# Substitutions in a nanobody against a Desulfocurvibacter response regulator

## The starting design

The starting design is a 117-residue nanobody (VHH). Its target comes from a Desulfocurvibacter africanus response regulator with CheY-like receiver, AAA-type ATPase and DNA-binding domains, and may be just one domain of that protein.

Target sequence: MKPSIPWRILVTDRNPRVRRLLCRELEREGFRVLSASGWSEIARAMDNGVDCVVMDLNLPSQAGQDGAVLLEQLKRNSPDVPVVVHAFSSEEALEAGTLRLASAVVEKSGNTEDLKAAVRRVLAHGSGGRKA

Starting nanobody: EVQLVESGGGLVQTGGSLRLSCTASGSLSSIKLAGWYRQVPGTQYELVAGITSSGKTSYEDSVKGRFTISRDNAKNTLYLQMNSLKPEDTGMYYCAGGYGGKLLGSWGQGTQVTVSS

Modelled complex:
Amino acid sequence: MKPSIPWRILVTDRNPRVRRLLCRELEREGFRVLSASGWSEIARAMDNGVDCVVMDLNLPSQAGQDGAVLLEQLKRNSPDVPVVVHAFSSEEALEAGTLRLASAVVEKSGNTEDLKAAVRRVLAHGSGGRKA
Amino acid sequence: EVQLVESGGGLVQTGGSLRLSCTASGSLSSIKLAGWYRQVPGTQYELVAGITSSGKTSYEDSVKGRFTISRDNAKNTLYLQMNSLKPEDTGMYYCAGGYGGKLLGSWGQGTQVTVSS
Repeated sequence: MKPSIPWRILVTDRNPRVRRLLCRELEREGFRVLSASGWSEIARAMDNGVDCVVMDLNLPSQAGQDGAVLLEQLKRNSPDVPVVVHAFSSEEALEAGTLRLASAVVEKSGNTEDLKAAVRRVLAHGSGGRKA
Repeated sequence: EVQLVESGGGLVQTGGSLRLSCTASGSLSSIKLAGWYRQVPGTQYELVAGITSSGKTSYEDSVKGRFTISRDNAKNTLYLQMNSLKPEDTGMYYCAGGYGGKLLGSWGQGTQVTVSS
């Protein structure tokens, strides 16, 4: 059987237990999952090719920058890679300006079904989170 | 999937006002994050304003103080009140919403706003 090349998903979260859960759940969907806990790991992963990023707005930053600055840096460096923002609330996502930059926004919850659906949709559409 | 239909655009002189409406085919109260976008032909979409289901709002700097986003869940309608309009506000206006990884509705046909000098 010839291997297929699965979509590569970069998962970020400041909480290593959440990161591990998300990795496991997305791997069950057939994705190849990479994880990162900070900007240097994100940059390294992006250099090797990533098809979608699940972005935690609360990642610690060495410069004390907030998640909005990190999101802007990511989109500037890799504008074609869709970003799914994983936020504690819609208010957090709104205040960070994610509607302009994110392909989707998903609230953190006790199950991962909304996140899985968002990842699949942004990969299917290729950009922006808009209908073609 | 919820559909959103925009209306209320038109031609107005500089300094004038318009009120855009966006009616949802499903319950607007289930939409936790919604907003208005605009596009000048040949350009990228620009976020104008966003609103959460709890009523918290955010605006792009170029429209702060002139535009007000609001929602009326009983009428399933999102509004954009546009005051002190300028020629640079000219464009096609779309409403959109998303939460839970879902894009709400089609962006529809949009509604044209034209501000003459």

Numbering is sequential along each chain and follows no antibody scheme. All structures here are computed, and every verdict on binding is a prediction from a modelled interface, not a measurement.

The nanobody sits on the target's C-terminal portion. In CDR1, K32 forms a salt bridge with target E107, and L33 rests on target A93, L94 and L99. In CDR2, T52 and S54 hydrogen-bond to target E91, while S58 lies against target L94. CDR3 pairs its backbone with the target strand at V105 and reaches target R121. From the framework, Y37 and L47 meet target L99, and Y45 and W107 meet target R130.

Each round tests one substitution in the binder against the best design so far, called the baseline.

## Round 1: S58D

S58D, in CDR2, is predicted to be harmful. The serine lies against target L94, whereas the aspartate variant has no reliable pose. A carboxylate is costly to strip of water, and a leucine neighbour probably offers nothing in return.

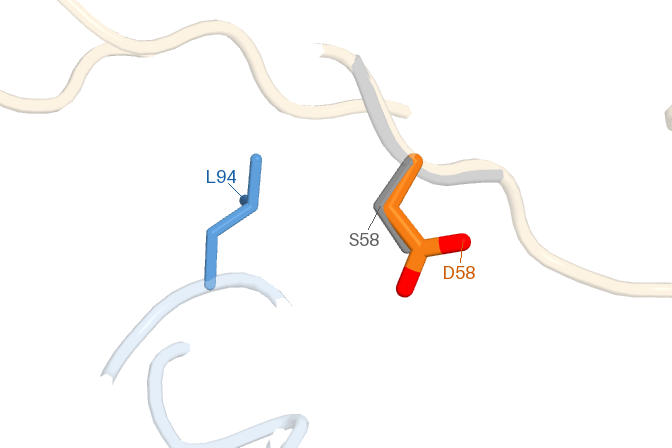
S58D near target L94, with the variant laid onto the earlier pose; close-ups show the old side chain gray, the new one orange and target residues blue. Each close-up shows one of several predicted models, with close polar atoms joined by dashes; only those that persist from model to model count as bonds in the text.

## Round 2: G50F

With G50F, also in CDR2, computed binding goes down. The glycine only grazes target L94 and L99, and the model cannot place the variant with confidence. Although phenylalanine suits leucines chemically, there may be no room for it here.

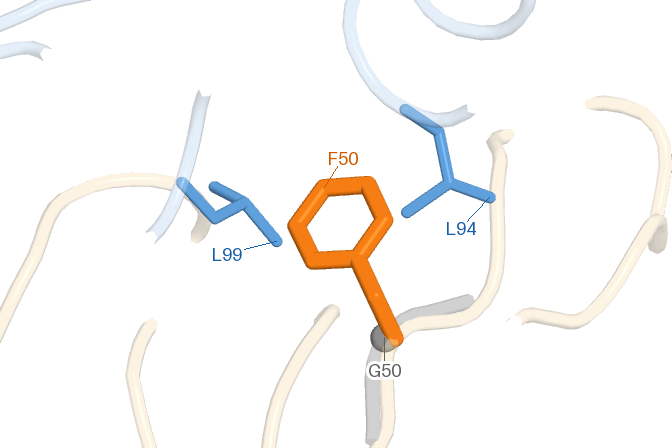
G50F beside target L94 and L99, with the variant laid onto the earlier pose.

## Round 3: L33F

L33F underperforms in silico. This CDR1 leucine nestles against target A93, L94 and L99, and no dependable pose emerges with phenylalanine. Both side chains are hydrophobic, which suggests that the flat, larger ring has the less suitable shape.

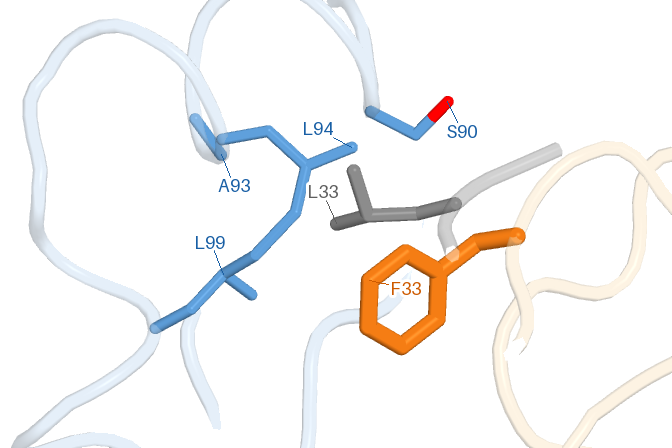
L33F with target S90, A93, L94 and L99.

## Round 4: G50I

Predicted affinity is lower with G50I. The glycine's faint contact with target L94 and L99 again gives way to an uncertain pose. Isoleucine is smaller than phenylalanine, but it branches next to the backbone and may still crowd the site.

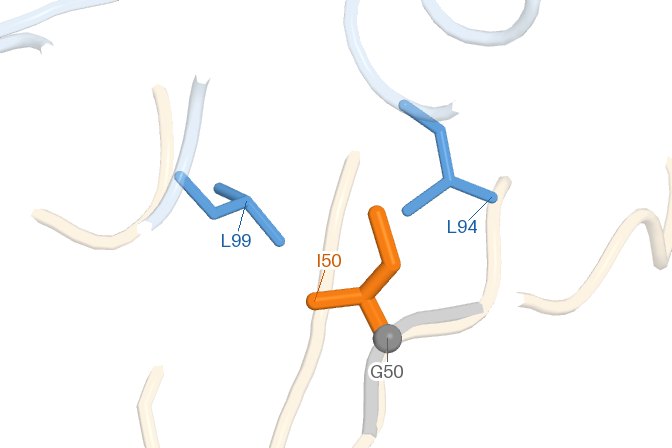
G50I beside target L94 and L99, with the variant laid onto the earlier pose.

## Round 5: K32R

K32R, in CDR1, is predicted to be harmless but brings no clear gain. Arginine keeps the lysine's salt bridge with target E107. As the pose shifts, binder G101 gains hydrogen bonds to target E107 and D114, and binder K102 settles against D114. Meanwhile binder L33 leaves target L99, and binder Y99 leaves target S90 and E107. These changes appear to cancel, and the baseline stays.

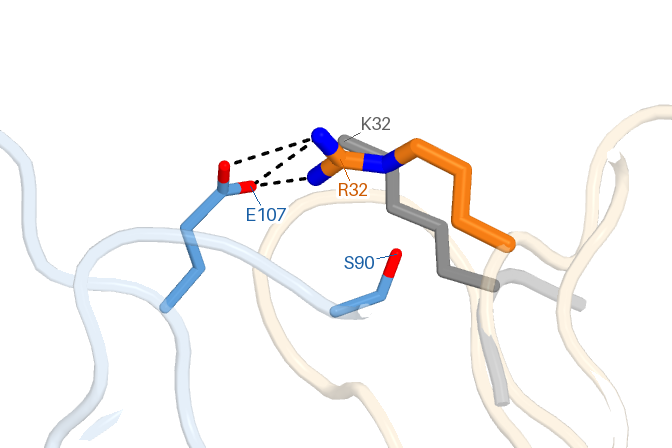
K32R with target S90 and E107.

## Round 6: G50R

The modelled interface deteriorates with G50R, and the variant finds no convincing pose. Arginine brings both length and charge to a spot where glycine just brushes target L94 and L99. Given the hydrophobic replacements already tried, size is the likelier shared problem.

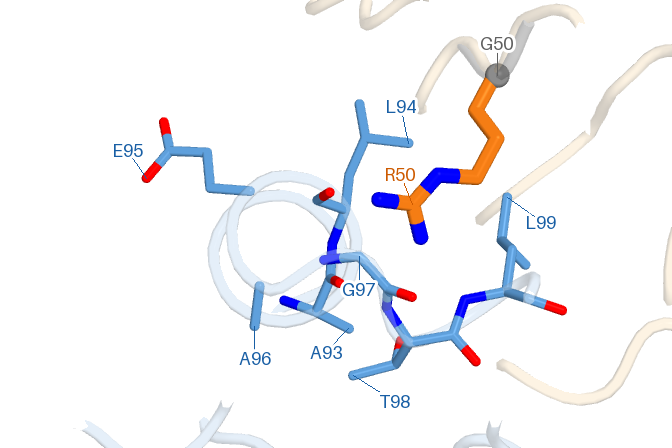
G50R with target residues A93 through L99, with the variant laid onto the earlier pose.

## Round 7: L103E

L103E, in CDR3, lowers computed binding. The leucine leans on target R121, so a glutamate might seem to offer a salt bridge, yet the variant cannot be placed reliably. The leucine's nonpolar surface may matter more than a nearby opposite charge.

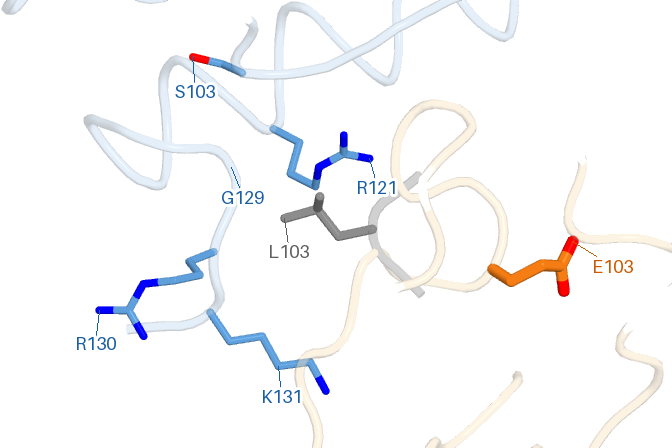
L103E with target S103, R121, G129, R130 and K131, with the variant laid onto the earlier pose.

## Round 8: K102H

K102H is predicted to be helpful and becomes the baseline. The CDR3 lysine hardly reaches target R121, whereas histidine sits against D114 and A118 on the same helix. The compact ring plausibly fits there better, and it removes a positive charge near the arginine.

The pose also shifts. Binder G101 gains a backbone pairing with target E107 and a hydrogen bond to D114, and binder K32 now lies against E107. Binder Y37 loses its hydrogen bond to target L99, and binder Y99 leaves target S90 and E107.

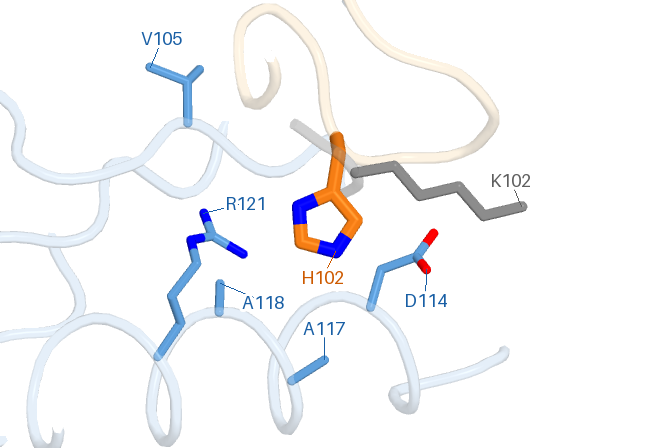
K102H with target V105, D114, A117, A118 and R121, with the old binder laid onto the new pose.

## Round 9: G100L

G100L underperforms the new baseline in silico. This CDR3 glycine has only a marginal contact with target D114. With leucine the pose moves, and the residue's backbone pairs with target V105. However, binder G101 loses its hydrogen bonds to target E107 and D114, and binder H102 comes off D114. Glycine's flexibility may be what lets its neighbours reach those partners.

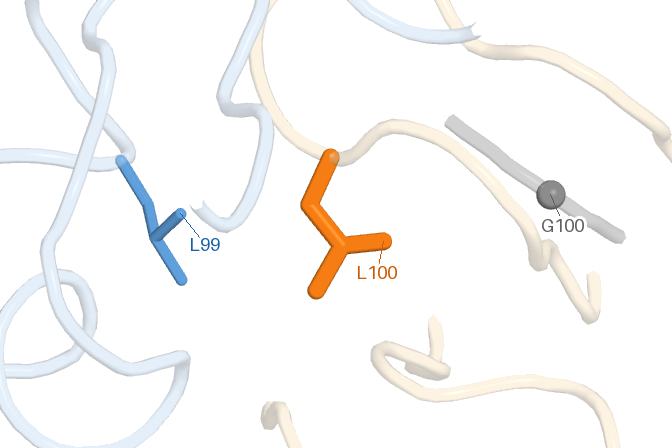
G100L near target L99, with the old binder laid onto the new pose.

## Round 10: L104W

Computed binding goes down with L104W. The CDR3 leucine skims target L99 and V105, while tryptophan presses on target S103 and A104 in a shifted pose. Binder Y99 picks up target S89 and S90, but binder G101 loses its pairing with target E107, and H102 leaves target D114. The large ring seems to win local contact by displacing the loop.

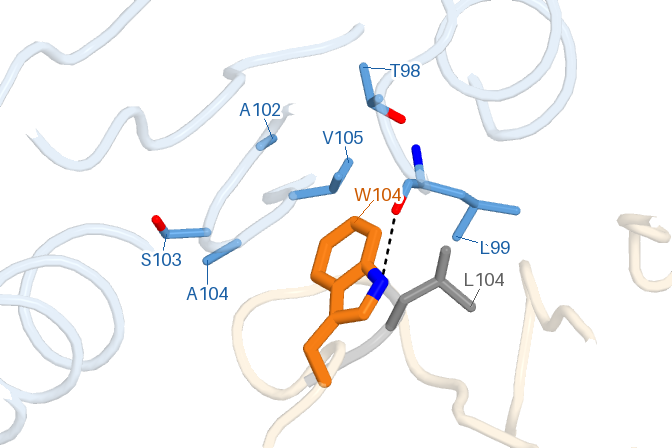
L104W with target T98, L99, A102, S103, A104 and V105, with the old binder laid onto the new pose.

## Round 11: G105Q

The modelled interface improves with G105Q, which joins K102H in the baseline. The CDR3 glycine has no lasting target contact, but glutamine lies against target R121. Binder L104 now pairs its backbone with target V105, and binder Y37 again hydrogen-bonds to target L99, although binder K32 is less snug against target E107. A long, neutral polar side chain suits an arginine neighbour and may steady this end of the loop.

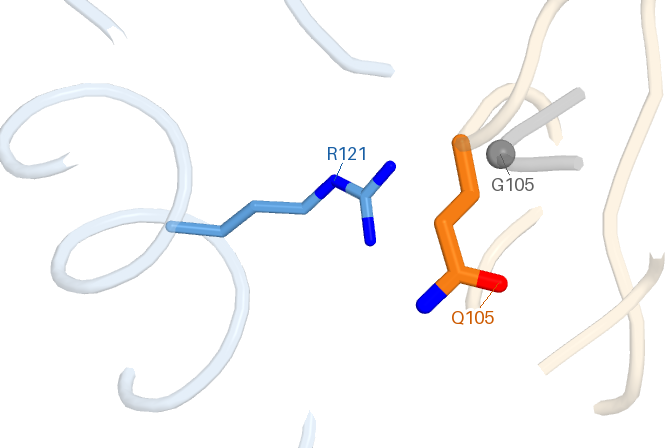
G105Q beside target R121.

## Round 12: Q105S

Q105S is predicted to be harmful. Where glutamine rests on target R121, serine only brushes R121 and A132. Binder G108 gains a hydrogen bond to target R130, but binder L104 loses its backbone pairing and packing with target V105. Together with the glycine result, this suggests that the position needs reach.

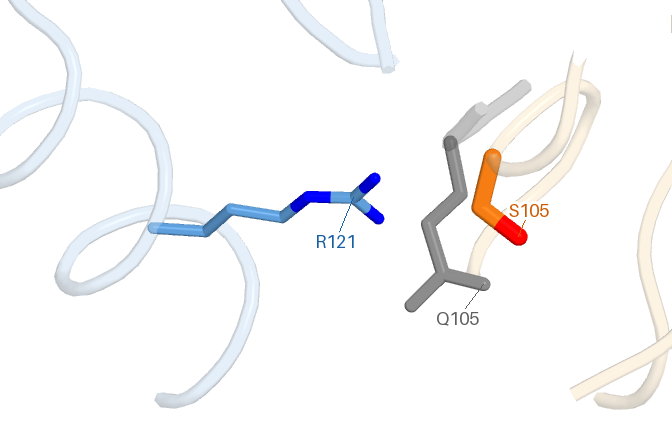
Q105S beside target R121.

## Round 13: G50S

Predicted affinity is far lower with G50S. The glycine makes only glancing contact with target L94, yet even serine leaves the model without a trustworthy pose. Small, bulky, hydrophobic and charged replacements have all fared poorly, so the position probably needs either glycine's lack of a side chain or its backbone freedom.

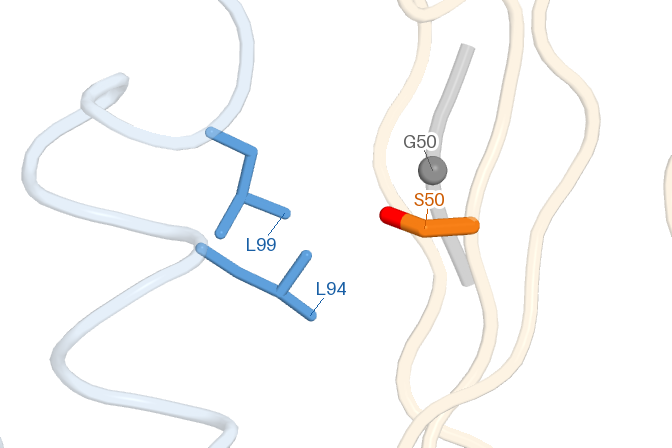
G50S beside target L94 and L99.

## Round 14: K32R

On the present baseline, K32R lowers computed binding. Arginine preserves the salt bridge with target E107 and adds packing there. Elsewhere, binder Y37 loses its hold on target L99, and binder L104 loses its backbone pairing with target V105. Those contacts came with G105Q, which may explain why a substitution that is neutral in the starting design has a cost here.

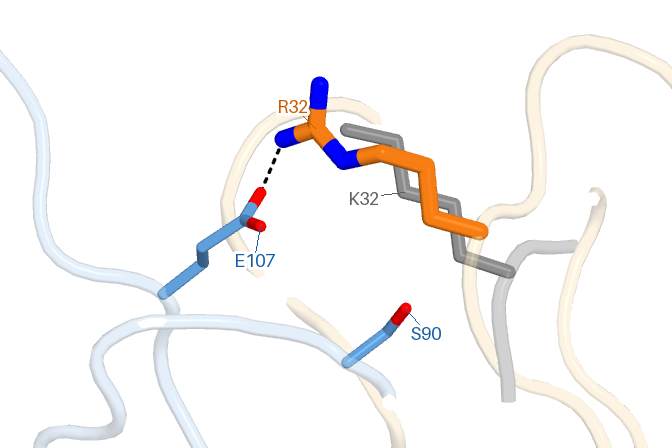
K32R with target S90 and E107.

## Round 15: S58L

S58L outperforms the baseline in silico by a wide margin and is carried forward with K102H and G105Q. Serine touches target L94, while leucine spreads across L94, E95 and A96. Binder framework residue E60 also gains a salt bridge with target R100. The patch appears to reward nonpolar coverage, which agrees with the poor showing of aspartate.

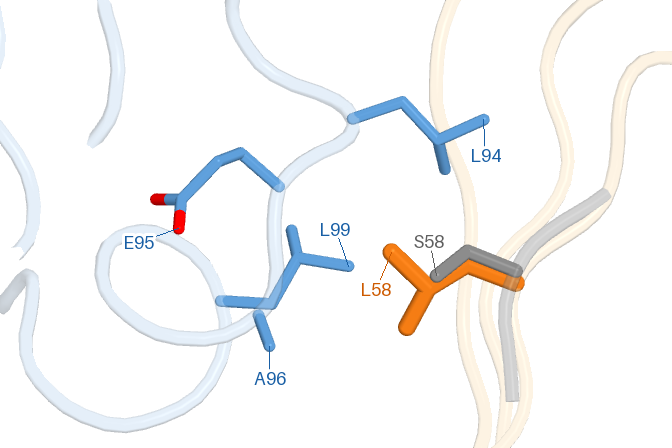
S58L with target L94, E95, A96 and L99.

## Round 16: L103H

The modelled interface deteriorates sharply with L103H. In the current baseline, this leucine lies against target S90, V105 and E107 and pairs its backbone with V105. Histidine keeps only faint contact with target A104 and R121. As the pose shifts, binder G101 loses its pairing with target E107, L33 leaves target A93, and E1 loses a salt bridge with target R121. As with glutamate, a more polar residue seems unable to stand in for leucine.

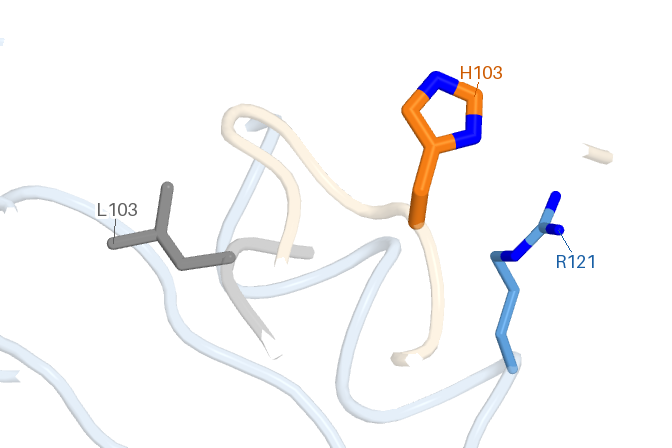
L103H near target R121, with the old binder laid onto the new pose.

## Round 17: L58F

With L58F, predicted affinity is lower. Phenylalanine keeps target L94 and A96 but trades E95 for L99, and binder L33 loses contact with target A93. Hydrophobicity alone is apparently not enough, and the ring may disturb the neighbouring packing that leucine leaves intact.

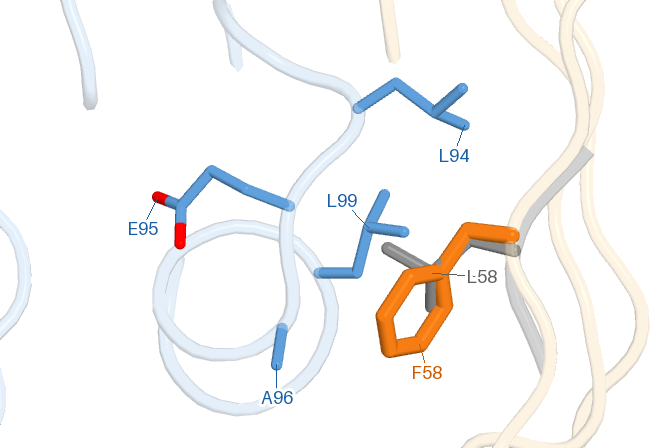
L58F with target L94, E95, A96 and L99.

## Round 18: H102Y

H102Y is predicted to be harmful. The baseline histidine both touches and hydrogen-bonds to target D114. Tyrosine instead lies on target A117 and A118, with a hydrogen bond to the A118 backbone, and binder L104 loses its pairing with target V105. Neither lysine nor tyrosine engages D114 in these comparisons, so histidine's advantage may lie in that contact.

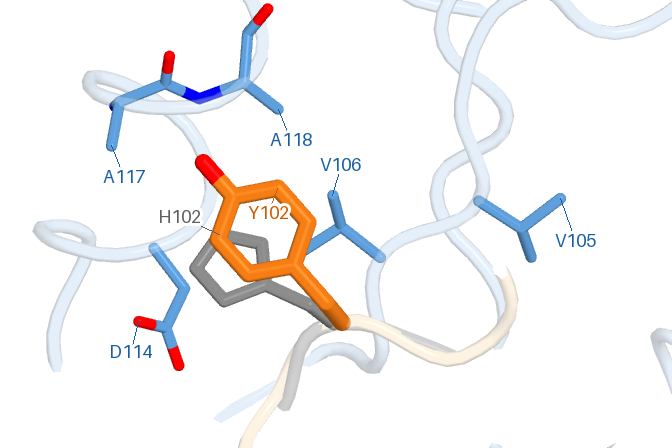
H102Y with target V105, V106, D114, A117 and A118.

## The resulting design

The best design is S58L/K102H/G105Q. Its predicted binding is far better than that of the starting design, and its interface is modelled with confidence.

Final nanobody: EVQLVESGGGLVQTGGSLRLSCTASGSLSSIKLAGWYRQVPGTQYELVAGITSSGKTLYEDSVKGRFTISRDNAKNTLYLQMNSLKPEDTGMYYCAGGYGGHLLQSWGQGTQVTVSS

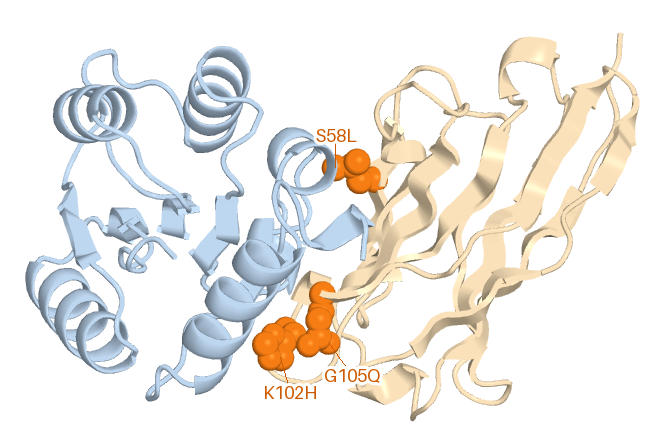
The whole final complex, with the target pale blue, the binder pale orange and the side chains that differ from the start as orange spheres.

## What this target wants from a binder

On the target surface from A93 to L99, the predictions favor leucine at binder positions 33 and 58, with glycine kept at 50. Phenylalanine fares worse at all three, as does aspartate at 58. Polar contacts surround this patch: binder T52, S54 and K56 meet target E91, binder E60 meets target R100, and binder Y37 meets the backbone of target L99. These residues were not varied, so their individual worth is untested.

Along the target strand from V105 to E107, the predictions favor a CDR3 that keeps its backbone hydrogen bonds through binder G101, L103 and L104. That means glycine at 100 and leucine at 103 and 104, avoiding extra bulk at 100 and 104 and polar replacements at 103. At binder position 32, lysine is the safer partner for target E107.

On the adjoining target helix, they favor histidine at binder position 102 for D114, and the reach of glutamine at 105 for R121. Throughout, a new local contact tends not to help predicted binding when it costs the backbone pairing between CDR3 and the target strand.